Designing a minibinder against the antirestriction protein ArdA

The target is the antirestriction protein ArdA from Clostridium.

Target sequence: MFEIYIYNLGTYNTIYTSVTNLDELEDEIFKATNHGMNDYEVGILDYPYDFKVNDLHTLFKIAEDYQTRIEDVGALLHCFSDNEVIEILEKGKFYTIVDSDNEVNAFEEYANEYDIIEIPPHLENYIDYKSMMIDWQHNGLAVEHIGNGQYLIVDTW

Starting binder: SREKRRRMRIYRNLIIAALRGASPEEIEAIRRFLAAQAEDDRLAQFALRRIEFIMRRRRERAEQ

Nothing here is measured in the lab: the structures are computed, and each mutation's effect is judged by prediction alone.

Candidate 1. Looking at I16H/L19M, the predicted binding verdict is strongly unfavorable. In the starting design, binder I16 and L19 sit on helix 1, resting against target K91 and against target Y66 and E90, respectively. The variant has no reliable docked position. A polar histidine or a more flexible methionine may fit these surfaces less well. The start remains the working design.

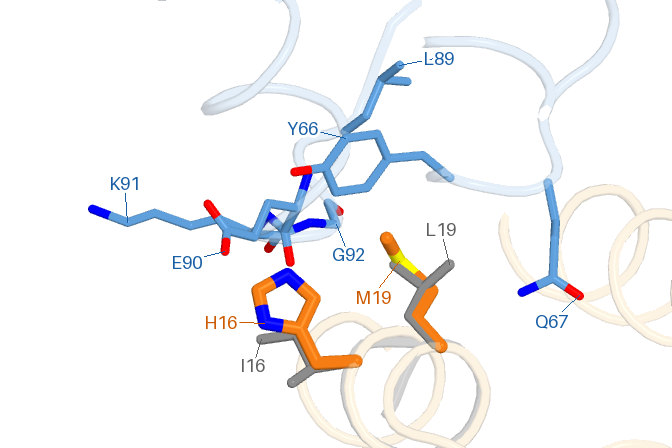
I16H/L19M laid onto the earlier pose near target Y66, E90 and K91, with old side chains gray, new ones orange and target residues blue. The close-ups each come from a single predicted structure, whose polar contacts are dashed; the text follows the consensus of the predictions, so the two can differ.

Candidate 2. S1A/R57N in the binder is likely on par with the working design. Binder position 1 makes no lasting contact either way. On helix 3, binder R57 forms a salt bridge with target E64 and leans on Q67, whereas N57 hydrogen-bonds to Q67. Binder R5 and M8 also lose touch with target W157. The salt bridge appears replaceable, but the pair is not adopted.

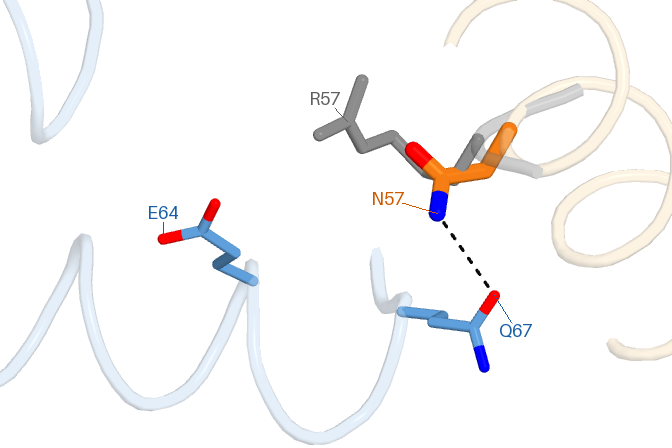
R57N beside target E64 and Q67.

Candidate 3. Carrying R12F/L19F/F46Q, the binder is predicted to bind far worse than the working design. Binder R12, on helix 1, hydrogen-bonds to the backbone of target D155 and W157, which phenylalanine's side chain cannot do. Binder F46, on helix 3, lies against target K93, F94 and Y95, and glutamine lacks its ring. Position 19 gains bulk as well. No convincing complex emerges, and any of the three could be responsible.

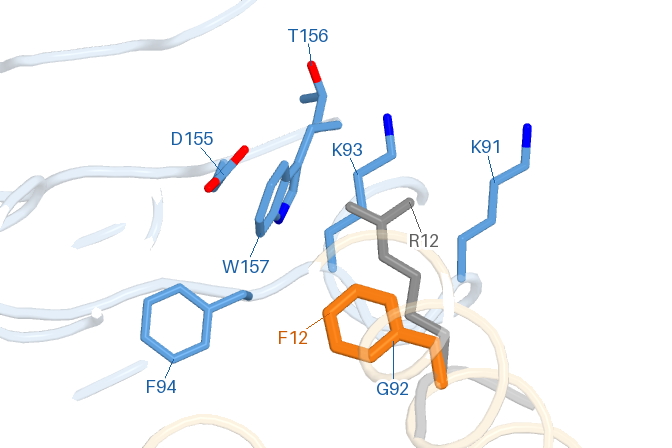
R12F laid onto the earlier pose near target G92, K93, D155 and W157.

Candidate 4. The binder is altered by I16W/L43A/R61K, and its modelled grip on the target is greatly loosened. Tryptophan is much larger than the binder I16 that meets target K91. On helix 3, alanine shortens binder L43, which touches target F94 and I116. Lysine keeps the charge that binder R61 offers target E64, so crowding or lost nonpolar contact seems the likelier cause, although the variant cannot be placed with confidence.

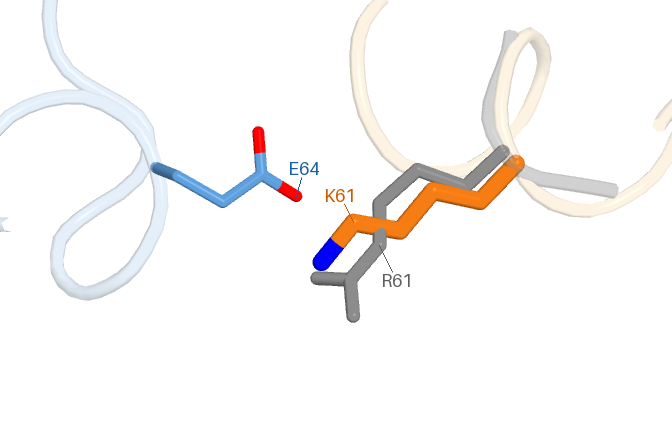
R61K laid onto the earlier pose beside target E64.

Candidate 5. Against the target, F46M/R57D makes for a worse predicted binder. Methionine is nonpolar but lacks the flat face that binder F46 presents to target K93, F94 and Y95. Aspartate at binder position 57 reverses the charge that pairs with target E64 and might be repelled. The docking is too uncertain to confirm either idea, and the working design stands.

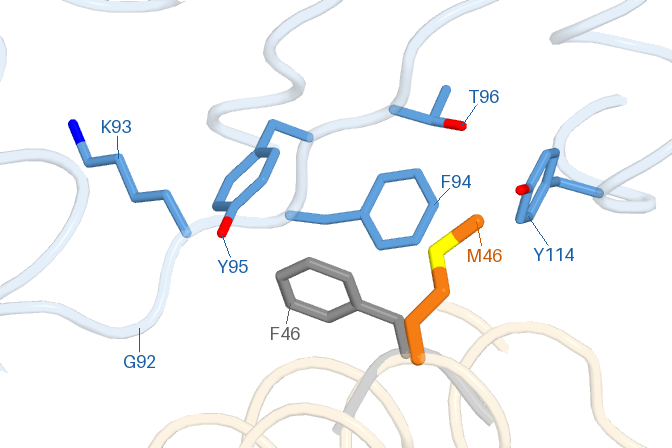
F46M laid onto the earlier pose near target K93, F94 and Y95.

Candidate 6. Taken alone, the K4Y/R57Y variant may well bind far more tightly than the working design, according to the prediction. On helix 1, binder K4 only grazes the target, while Y4 packs against target I116 and W136 and hydrogen-bonds to Y110 and D155. Tyrosine plausibly suits this mixed site by supplying both a ring and a hydroxyl. Binder Y57 gives up the salt bridge to target E64 but stays against Q67. Binder R7 and R58 gain hydrogen bonds to the target's Y114 backbone and Q67, respectively. The tyrosines cannot be credited separately, and both enter the working design.

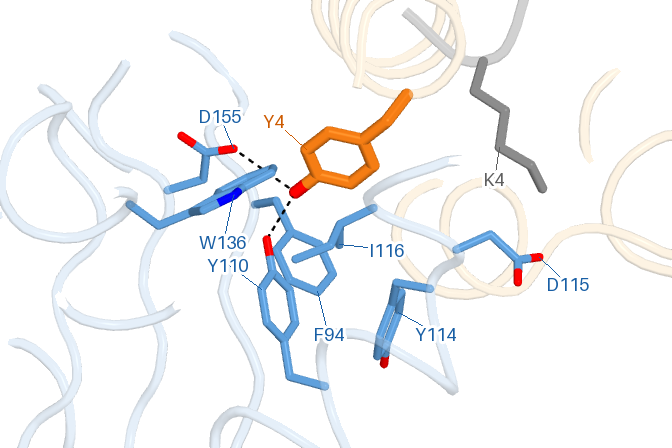
K4Y among target Y110, I116, W136 and D155.

Candidate 7. For R5F/F53D, the computed binding verdict is favorable. On helix 1, binder position 5 trades a salt bridge with target D155 for contact with W136, while keeping W157. On helix 3, binder F53 lies along target Q67, T68 and R69, whereas D53 forms a salt bridge with R69, despite the like charge of target D72 nearby. Binder R50 gains a hydrogen bond to the target's L89 backbone and binder Y57 reaches target A63, while the new bonds from binder R7 and R58 disappear. Aromatic packing, charge pairing or both may account for the gain. Both mutations are carried forward.

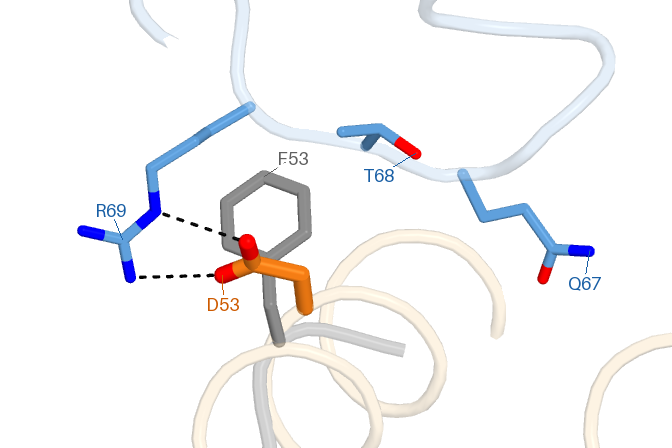
F53D beside target Q67, T68 and R69.

Candidate 8. With R50S/Y57H, the binder is likely a far poorer one than the working design. Binder Y57 by now covers target A63, E64, Q67 and T68 and hydrogen-bonds to the T68 backbone. Histidine is smaller, and serine is probably too short to keep binder R50's bond to the target's L89 backbone. Both losses are inferred, since the variant finds no dependable pose.

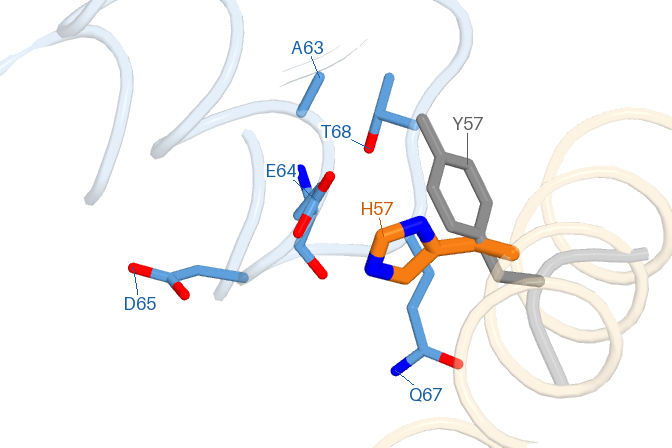
Y57H laid onto the earlier pose near target A63, E64, Q67 and T68.

Candidate 9. Carrying R12M/I15T/F46Y, the binder is expected to bind much more weakly than the working design. Methionine might still lie along target G92 and K93, but cannot replace binder R12's bonds to the target's D155 and W157 backbone. Threonine makes helix 1 more polar where binder I15 meets target G92, and tyrosine adds a hydroxyl to binder F46. The complex becomes uncertain, and no one mutation can be blamed.

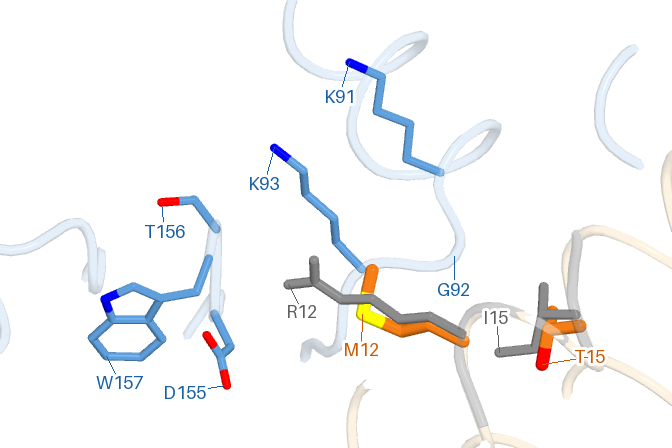
R12M and I15T laid onto the earlier pose near target G92, K93, D155 and W157.

Candidate 10. The binder is altered by F5R/Y57R, and its predicted hold on the target slackens sharply. Binder R5 keeps phenylalanine's contacts with target W136 and W157 and adds a salt bridge to D155. Binder R57 pairs with target E64 and still touches Q67, but loses A63 and T68, including the backbone hydrogen bond. Since the lost contacts lie at position 57, that is the likelier culprit. New salt bridges need not improve a design, and neither mutation is kept.

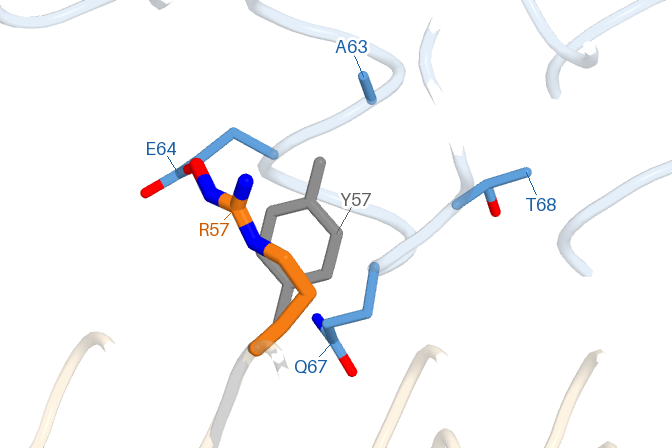
Y57R beside target A63, E64, Q67 and T68.

Candidate 11. Against the target, I54Y/Q64N makes for a much worse binder in the prediction. Binder I54, on helix 3, rests on target Q67, while binder Q64, at the chain's end, merely brushes target D23. A tyrosine may be awkward to fit beside Q67, but with no trustworthy pose the contacts do not explain the size of the loss.

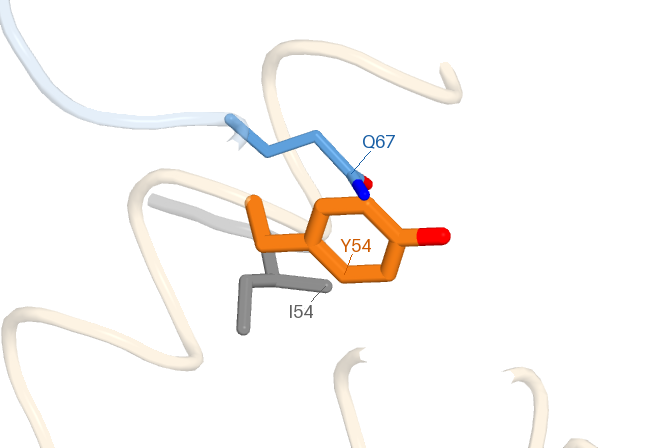
I54Y laid onto the earlier pose beside target Q67.

Candidate 12. The E3H/R12M/Y57Q variant may well bind far less tightly than the working design, as modelled. Binder E3, on helix 1, has no stable target contact to lose. The other mutations remove binder R12's hydrogen-bonding group near target D155 and W157 and binder Y57's ring across target A63 to T68. Weakening both helices at once could explain why no settled complex is found.

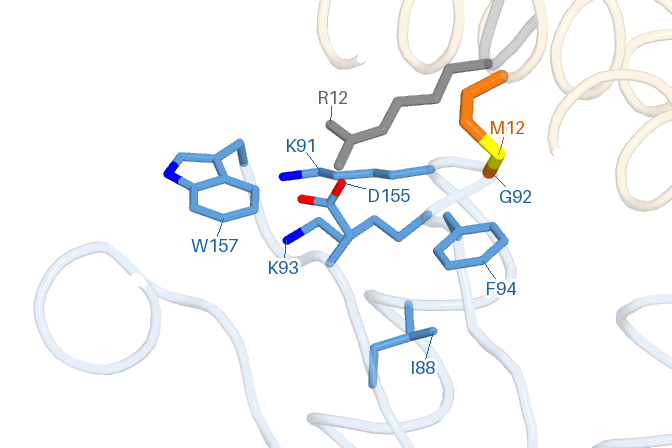
R12M laid onto the earlier pose near target G92, K93, D155 and W157.

Candidate 13. Looking at S1V/R61Q, the predicted binding verdict is neutral. Binder V1 packs against target I117 and makes a backbone hydrogen bond with E118, where serine only skims the surface. Binder Q61 loses arginine's bond to the target's E64 backbone. At target D155, binder Y4 and R12 lose hydrogen bonds while R12 gains a salt bridge, and binder R58 bonds to target Q67 again. These changes may cancel or matter little. The working design is unchanged.

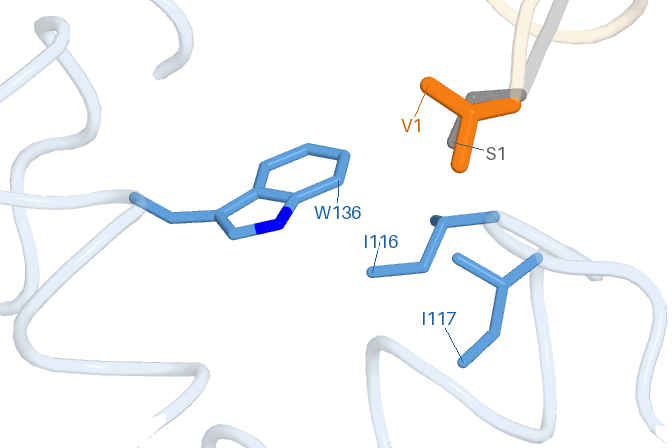
S1V near target I116, I117 and W136.

Candidate 14. F5E/R42E in the binder likely gives far poorer binding than the working design. Glutamate replaces binder F5 against target W136 and W157, close to the acidic D155. On helix 3, binder R42 lies against target E113 and Y114 and forms a salt bridge with E113, so glutamate there would face its own charge. Repulsion at either site is plausible, though the variant's placement is unresolved.

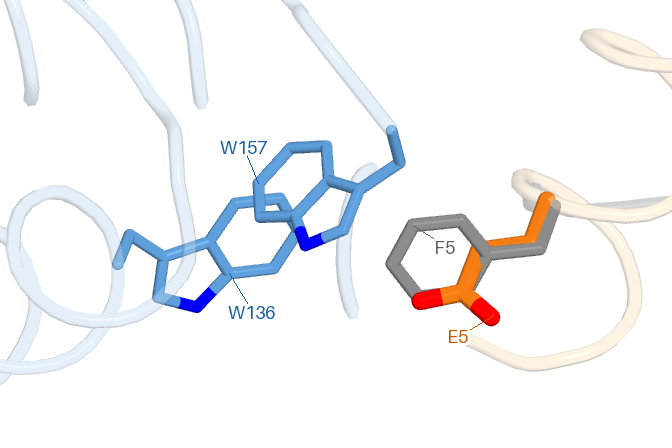
F5E laid onto the earlier pose beside target W136 and W157.

Candidate 15. Carrying L19I/R42F/R49E, the binder is computed to bind far worse than the working design. Isoleucine moves the branch point of binder L19, which meets target Y66 and E90. Phenylalanine cannot keep binder R42's salt bridge to target E113. Binder R49, on helix 3, sits near target R69 but pairs with D72, so glutamate would swap which neighbor attracts it. No reliable pose shows which change matters most.

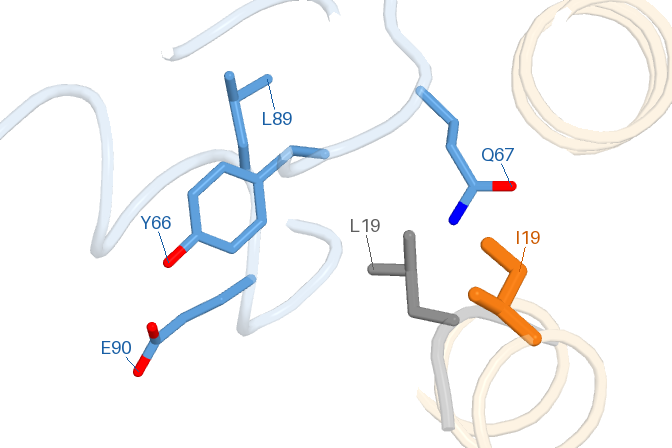
L19I laid onto the earlier pose near target Y66 and E90.

Candidate 16. The binder is altered by F46P/I54L, and its expected grip is greatly weakened. Proline removes binder F46's ring from target K93, F94 and Y95 and, lacking a backbone NH, tends to disrupt a helix. Leucine at binder position 54, beside target Q67, is chemically milder. Proline is the natural suspect, but the variant docks too uncertainly to tell.

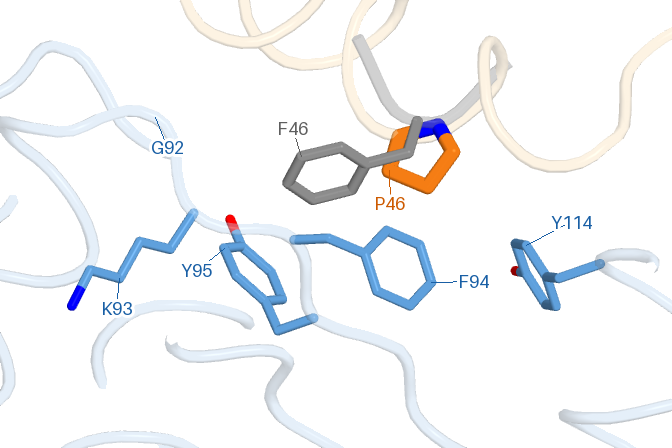
F46P laid onto the earlier pose near target K93, F94 and Y95.

Candidate 17. Against the target, F5R/I16V/R58Q makes for a better predicted binder. Binder R5 leaves target W136, keeps W157 and restores the salt bridge to D155. Binder V16 touches target K91 as isoleucine does, and binder position 58 stays marginal beside target Q67. Elsewhere, binder M8 gains contact with target F94, R12 a salt bridge to target D155 and R50 contact with target Y95, while binder Y4 loses its bond to D155. No single mutation earns the credit, but the reappearance of F5R supports blaming Y57R in candidate 10. All three are kept.

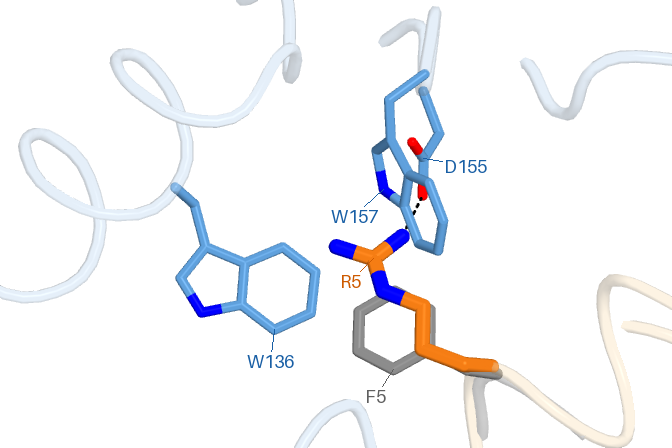
F5R beside target W136, D155 and W157.

Candidate 17 is the best design overall, with a confidently modelled interface and far better predicted binding than the start. Its net changes are K4Y/I16V/F53D/R57Y/R58Q.

Final binder: SREYRRRMRIYRNLIVAALRGASPEEIEAIRRFLAAQAEDDRLAQFALRRIEDIMRYQRERAEQ

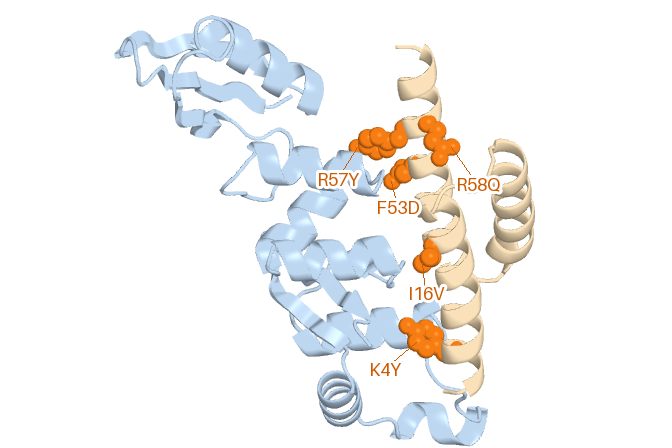
The whole final complex, with the target pale blue, the binder pale orange and side chains that differ from the start as orange spheres.

The predictions favor a binder that engages ArdA with helices 1 and 3, although the combined mutations leave individual roles inferred. On helix 1, they favor tyrosine at position 4 for the site formed by target Y110, I116 and W136, and arginine at 12 for target D155 and the nearby backbone. Binder position 5 accommodates arginine or phenylalanine against target W157. Aliphatic side chains at binder positions 15, 16 and 19 cover target G92, K91, E90 and Y66.

On helix 3, the favored design has F46 and L43 against the target patch around F94, and Y57 across target A63 to T68. Polar contacts surround them: binder R42 with target E113, R49 with target D72, D53 with target R69, and R50 with the target's L89 backbone. Binder positions 1 and 61 appear more tolerant.

The predictions argue against replacing binder R12, F46 or an established Y57, and against altering L19 or I54, since every candidate doing so fares worse. They also discourage large rings at binder position 16, acids at 5 and 42, proline within helix 3, and trading broad aromatic contact at 57 for a salt bridge.